How can a small protein grip a surface where aromatic and aliphatic side chains lie among charged arginines? Nonpolar groups favor burial, while charges need water or a partner. The surface here belongs to a plasmid stabilization protein from Methylosinus, and the binder is an 84-residue minibinder.

Target sequence: MARLVVTKLAEADLAGILAGVASEAGVGTAEKYCARFESFFDRLSVYPESYPTRPSLGSHIRVGVVFPYLVIYRHDAAEDMIGVLRILHGRRDITRDLLRA

Starting binder: MSKLLEAIKRFAENSKYGPPLSEEEYERYEKFIELYENGNLEEIDFDEFLDVTSEYDAVFYNAFTEEEGEDAFLAFMEALVEAN

The two are predicted to dock like this:
């Protein structure tokens, strides 16, 4: 299983998403999304290359999905490490600028 | 069988993308694909769709983007959100 690390930017992305969902749709719905993200991270650790690469965003950058959100991550196969870089709503333009720490 | 459903089978057969699909899970995908292809997005149970795709999300994403393209996938996501 790969080691998975969530960056500060991705942690903030996720926290904002869950807080917004709780405010707009209720705590129960936010808990469902929290569980779906946790399940996604667990599966990603087992299947780190299951999502396609996005070379336009950078070396080893891949884009996964927890509908309707996109999860931008890097998989370093040599180190068997996953870095979750951003978690964004699918309507946003995804550019290299969004990936800058 | 639709091309999208055939693609789902191909990706599900490769363990790189996740565990194999059960008959029940395949039937759930068939239902969603039929609704999608017929334009009946409002008939898709949103919670059921999220449960199905969350369990096998890489399979669905790769199959959909291979057959329709990523722009179409994003439009599909937007349309589902708007319909629900």
């Amino acid at each position: 299983m790969a080691r998975l690390v969530v960056t500060k930017l991705a942690e903030a992305d996720l926290a904002g998403i869950l807080a917004g969902v709780a405010s707009e749709a209720g705590v129960g719905t936010a808990e469902k999304y929290c569980a779906r993200f946790e399940s996604f991270f667990d599966r990603l650790s087992v299947y780190p290359e299951s999502y396609p690469t996005r070379p336009s965003l950078g070396s080893h950058i891949r884009v996964g999905v927890v509908f309707p959100y996109l999860v931008i991550y890097r998989h370093d196969a040599a180190e068997d490490m996953i870095g979750v870089l951003r978690i964004l709503h699918g309507r946003r333009d995804i550019t290299r600028d969004l990936l800058r720490a | 069988m639709s091309k999208l459903l055939e693609a789902i089978k191909r990706f599900a057969e490769n363990s790189k993308y996740g565990p194999p699909l059960s008959e029940e899970e395949y039937e759930r995908y068939e239902k969603f694909i039929e609704l999608y292809e017929n334009g009946n997005l409002e008939e898709i149970d949103f919670d059921e769709f999220l449960d199905v795709t969350s369990e096998y999300d890489a399979v669905f994403y790769n199959a959909f983007t291979e057959e329709e393209g990523e722009d179409a996938f994003l439009a599909f996501m937007e349309a589902l959100v708007e319909a629900n």

All structures and binding outcomes here come from a structure prediction model, not from an assay. Each candidate mutates the reference, the best binder so far. Residues belong to the binder unless marked as the target's.

## Candidate 1

Q: S54, in helix 3, makes a backbone hydrogen bond with target R43. What does S54D do?

A: Predicted affinity is essentially unchanged, so the reference stays. D54 keeps that bond, and its charge finds no steady partner.

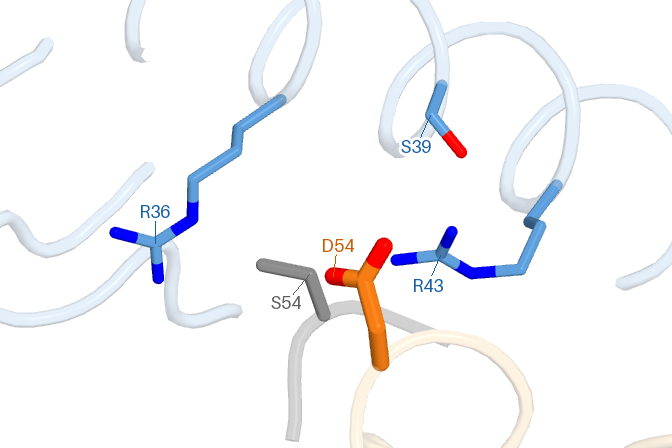
S54D near target R36, S39 and R43, with the old side chain gray, the new one orange and target residues blue. Throughout, dashed lines are the polar contacts of just the one model drawn; a bond that most other predictions lack is treated as absent in the text.

## Candidate 2

Q: Loop residue Y17 rests on target S50. A58, in helix 4, contacts target S50 and Y51, with a backbone hydrogen bond to the latter. How does Y17G/A58M fare?

A: Predicted affinity decreases sharply, and the pair is dropped. The model cannot place the binder reliably. Glycine may loosen the loop, or methionine may crowd a tight spot.

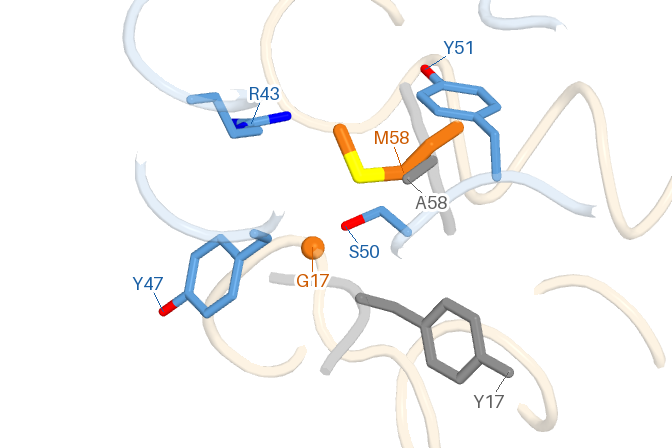
Y17G/A58M with target R43, Y47, S50 and Y51.

## Candidate 3

Q: Loop residue K16 touches target E49, and F49 in helix 3 touches target F67. What follows from K16R/F49M?

A: The prediction is about level, and neither is kept. R16 hydrogen-bonds to the backbone of target E49 but nears the like-charged target R62, while M49 only grazes target F67. Gains and losses may cancel.

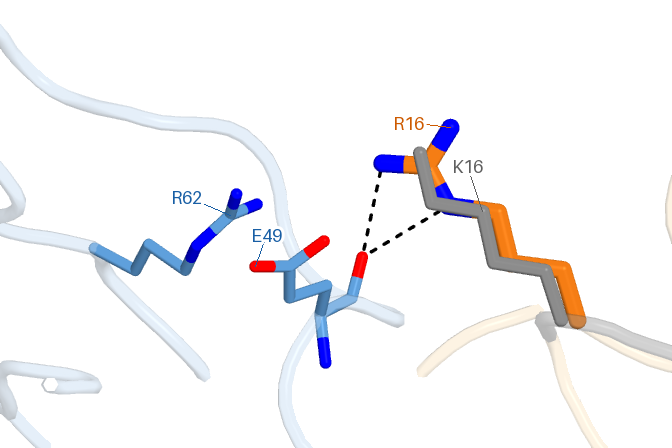
K16R with target E49 and R62.

## Candidate 4

Q: E6 in helix 1 and Y29 in helix 2 have no lasting contact with the target. Does E6Q/Y29A matter?

A: Predicted binding hardly moves, and the reference stands. The new residues also stay off the interface, which probably explains the tolerance.

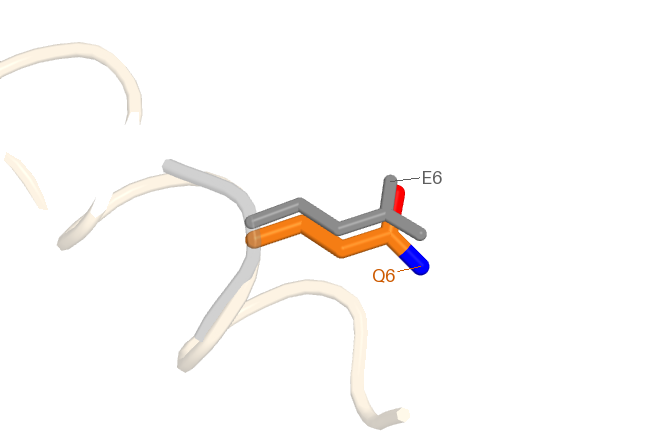
E6Q, with no target residue near enough to draw.

## Candidate 5

Q: S54 has its backbone bond with target R43, while D57 in helix 4 forms a salt bridge with that arginine and touches target Y51. What about S54D/D57A?

A: The pair is predicted to boost binding and becomes the reference. D54 keeps the backbone bond and adds a salt bridge to target R36. A57 brushes target Y51 and V65, and F76 now meets target F67. Since S54D alone was neutral, D57A appears to contribute, perhaps by letting the binder settle differently.

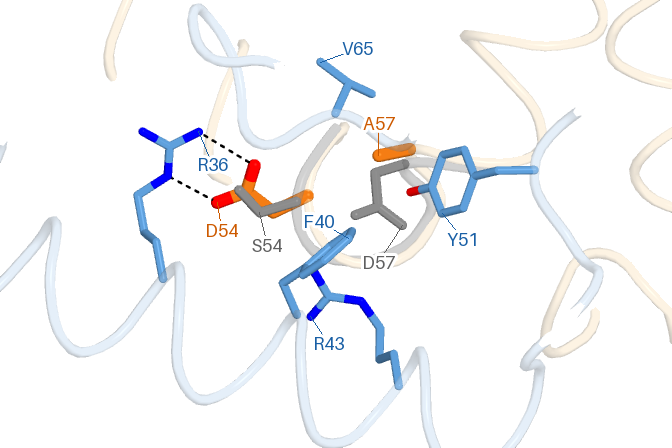
S54D/D57A with target R36, F40, R43, Y51 and V65.

## Candidate 6

Q: D54 pairs with target R36 and bonds through the backbone with target R43; A58 sits against target S50 and Y51. How does D54E/A58N compare?

A: It comes out behind in the prediction and is discarded. E54 touches target R36 without a salt bridge, and the backbone bond passes to E55. N58 retains alanine's contacts and adds a hydrogen bond to target S50. Glutamate may be too long for the ion pair, though asparagine's bulk could also cost something.

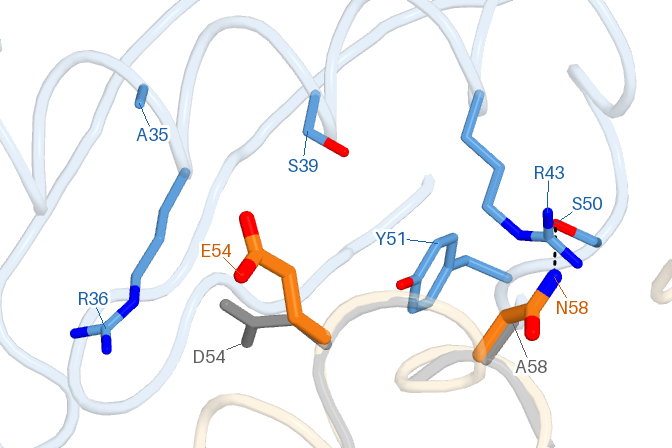
D54E/A58N with target R36, R43, S50 and Y51.

## Candidate 7

Q: In helix 4, A58 meets target S50 and Y51, and Y61 lies against target Y51, P52 and V65. What does A58S/Y61I bring?

A: Predicted affinity holds steady, so the reference remains. Both residues keep those partners, although S58 loses the backbone bond. D71 gains a salt bridge to target R54 and L74 reaches target F67, but F49 and L50 leave that ring and F73 leaves target V65. The interface seems to trade contacts evenly.

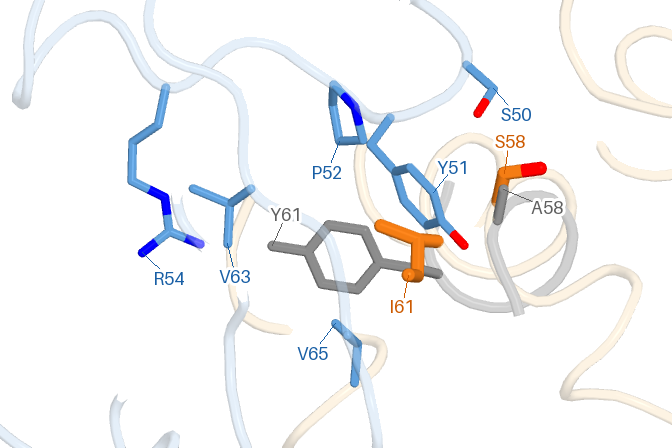
A58S/Y61I with target S50, Y51, P52 and V65.

## Candidate 8

Q: In the loop, Y17 touches target S50 and P19 touches target Y47. What is the effect of Y17F/P19V?

A: These mutations are predicted to diminish binding and are left behind. F17 still reaches target S50, but V19 loses target Y47. Proline's rigid ring may suit both the loop and that aromatic partner, though the missing tyrosine hydroxyl could matter too.

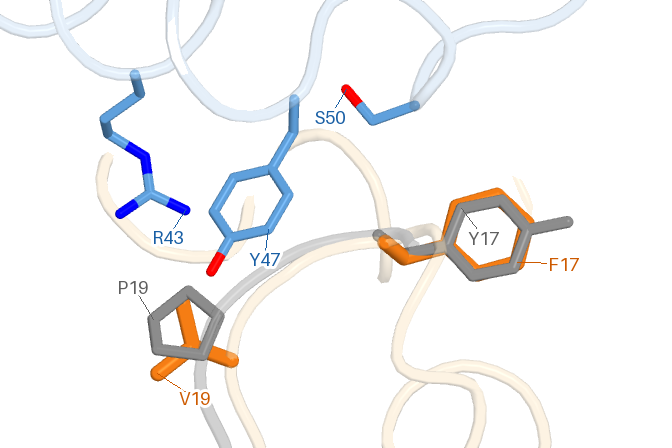
Y17F/P19V with target R43, Y47 and S50.

## Candidate 9

Q: Loop residue E55 skims target R43, and A57 skims target Y51 and V65. Where does E55P/A57D land?

A: It roughly ties in the prediction and is not adopted. P55 remains marginal, while D57 regains its salt bridge to target R43 and hydrogen-bonds to target Y51. These bonds may just repay the cost of shedding water. Alanine at 57 is apparently not essential, at least beside P55.

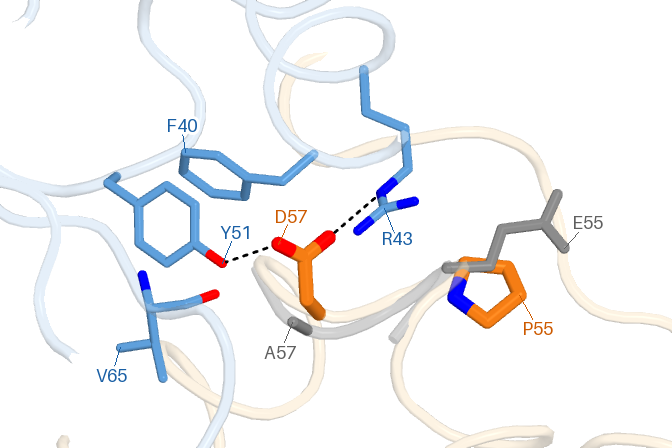
E55P/A57D with target F40, R43, Y51 and V65.

## Candidate 10

Q: L5 in helix 1 is off the interface, F46 in helix 3 contacts target F67, and E55 lightly touches target R43. What happens with L5F/F46Y/E55P?

A: Predicted affinity increases, and all three enter the reference. Each position keeps its former contacts or lack of them, so contacts do not explain the gain. Proline might stiffen the loop, but no mutation can be credited individually.

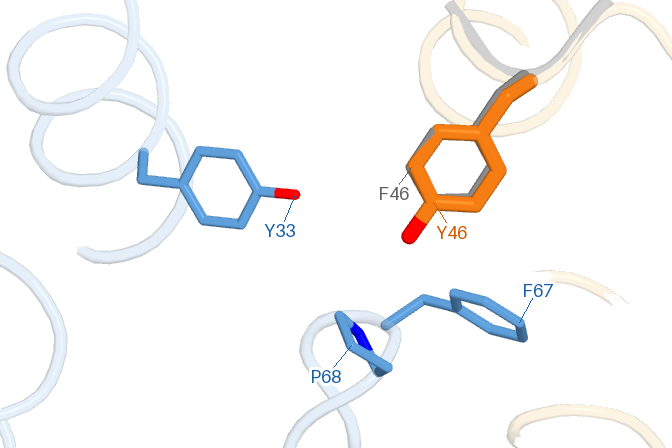
F46Y with target Y33, F67 and P68.

## Candidate 11

Q: F49 and, in helix 5, F76 both contact target F67, while A58 adjoins target S50 and Y51. What comes of F49I/A58D/F76L?

A: The candidate falls far behind in the prediction and is set aside. No dependable arrangement of the complex emerges. Burying a charge at 58 could be costly, as could removing aromatic partners of target F67.

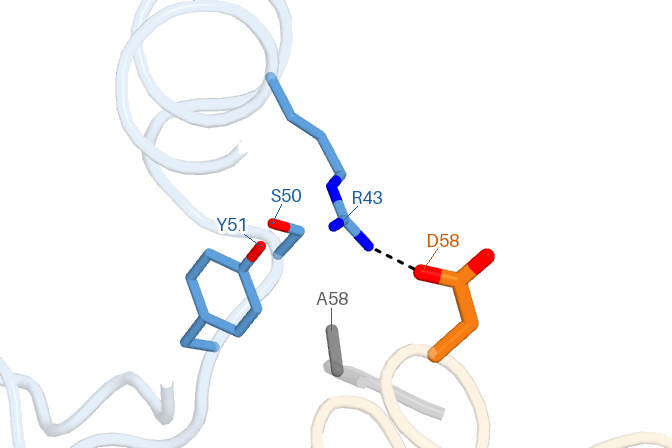
A58D with target R43, S50 and Y51.

## Candidate 12

Q: T53, in helix 3, makes no persistent contact with the target. What does T53L change?

A: This single mutation is predicted to boost binding and joins the reference. L53 reaches target F67. The longer, nonpolar side chain probably buries more of that ring, and leucine also suits a helix better than threonine does.

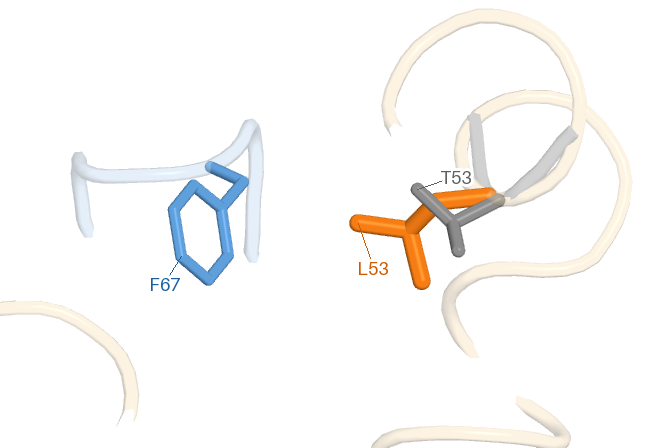
T53L with target F67.

## Candidate 13

Q: E78, in helix 5, lies against target R91 and forms a salt bridge with it. How does E78A fare?

A: Predicted binding is about the same, and E78 stays. A78 loses the contact altogether, suggesting that this ion pair adds little, as is common when water competes for both charges.

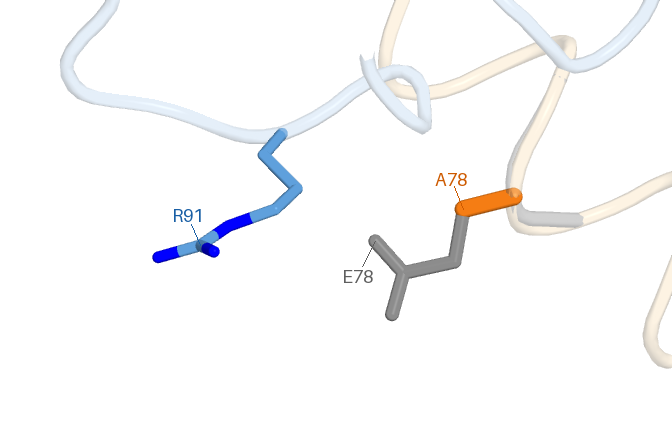
E78A with target R91.

## Candidate 14

Q: K16 touches target E49, and E70 in helix 5 forms a salt bridge with target R54. What does K16F/E70Q do?

A: It is predicted to diminish binding severely and is not kept. The binder's position becomes uncertain. Each mutation removes a charge beside an opposite one on the target, so lost complementarity is plausible, but their effects cannot be separated.

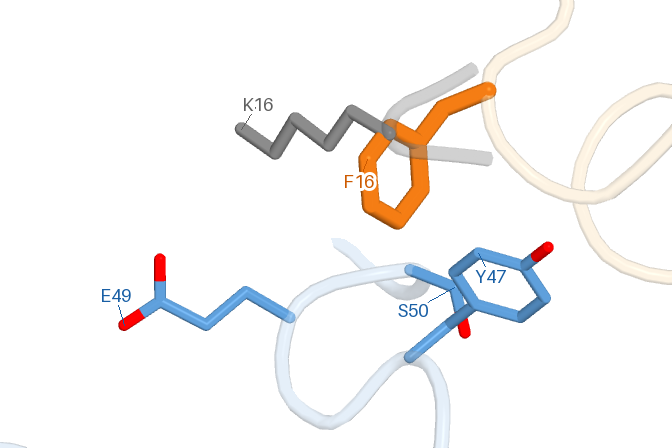
K16F with target Y47, E49 and S50.

## Candidate 15

Q: In helix 5, F73 contacts target V65 and F76 contacts target F67. What results from F73H/F76L?

A: Predicted affinity decreases steeply, leaving the reference in place. H73 still touches target V65, but L76 misses target F67; Y61 also loses target V63, and V81 loses target P68. Histidine may be too polar here, or leucine too short. F76L also featured in candidate 11, which raises suspicion without isolating it.

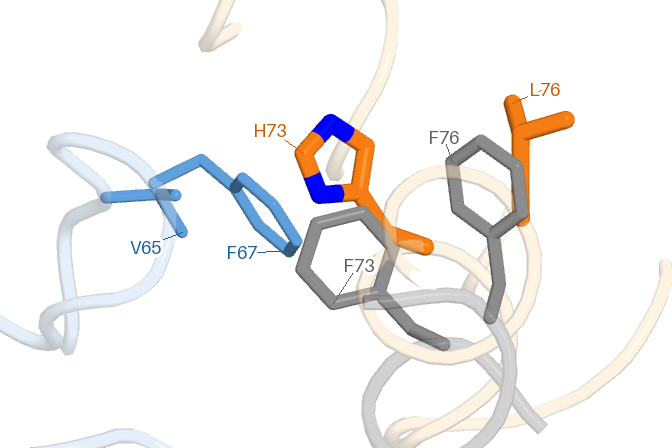
F73H/F76L with target V65 and F67.

## Candidate 16

Q: F49 touches target F67. In helix 5, M77 spans target F67, P68 and G90, and V81 touches target P68. How does F49I/M77I/V81I compare?

A: The trio comes out behind in the prediction and is dropped. I49 keeps target F67, while I77 contacts target V65 and F67 but loses target P68 and G90. I81 spreads to target F67, H89, G90 and R91; E82 pairs with target R91, and L74 leaves target G90. Branched isoleucine may fit less well than flexible methionine, though any of the three could be responsible.

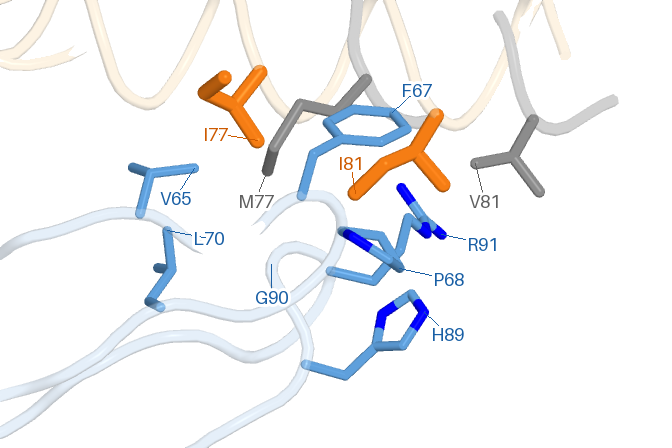
M77I/V81I with target V65, F67, P68, H89, G90 and R91.

## Candidate 17

Q: I8 in helix 1 and Y29 in helix 2 both lack steady target contacts. What is the effect of I8L/Y29F?

A: The pair comes out ahead in the prediction and becomes the reference. Neither new residue engages the target, so contacts offer no explanation. Better packing within the binder is one possibility.

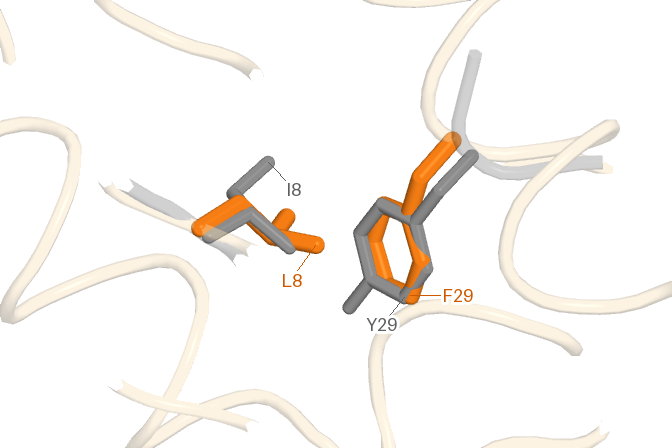
I8L/Y29F, with no target residue near enough to draw.

## The overall design

Candidate 17 is the best overall, carrying L5F/I8L/Y29F/F46Y/T53L/S54D/E55P/D57A. Its predicted binding is far stronger than the starting binder's, and its interface is modelled with confidence.

Final binder: MSKLFEALKRFAENSKYGPPLSEEEYERFEKFIELYENGNLEEIDYDEFLDVLDPYAAVFYNAFTEEEGEDAFLAFMEALVEAN

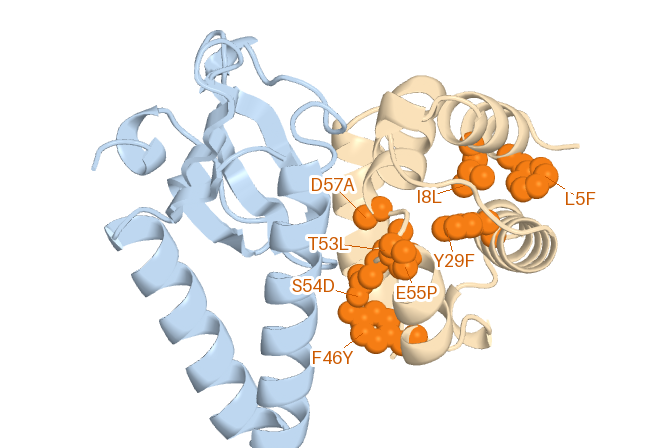
The final complex, with the target pale blue, the binder pale orange and side chains that differ from the start as orange spheres.

The predictions favor a nonpolar enclosure around target F67, built from Y46, F49, L50, L53, F76, M77 and L80. Leucine at 53 has the clearest support, since it was changed alone. Next to this cluster, F73 covers target V65 and V81 meets target P68. Y61 spans target Y51, P52, V63 and V65, although isoleucine is tolerated there alongside S58.

Around target Y47, E49, S50 and Y51, the favored designs keep P19, K16, Y17 and a small residue at 58, with N62 hydrogen-bonding to the target backbone. They set a short acid at 54 against target R36 and retain E70 against target R54, whereas salt bridges from 57 and 78 appear dispensable.

The changes to avoid, judging from mutations made in combination, are bulk or charge at 58, a longer acid at 54, loss of the phenylalanines at 73 and 76, added isoleucines around target F67, removal of the charges at 16 and 70 together, and replacement of Y17 and P19 in the loop.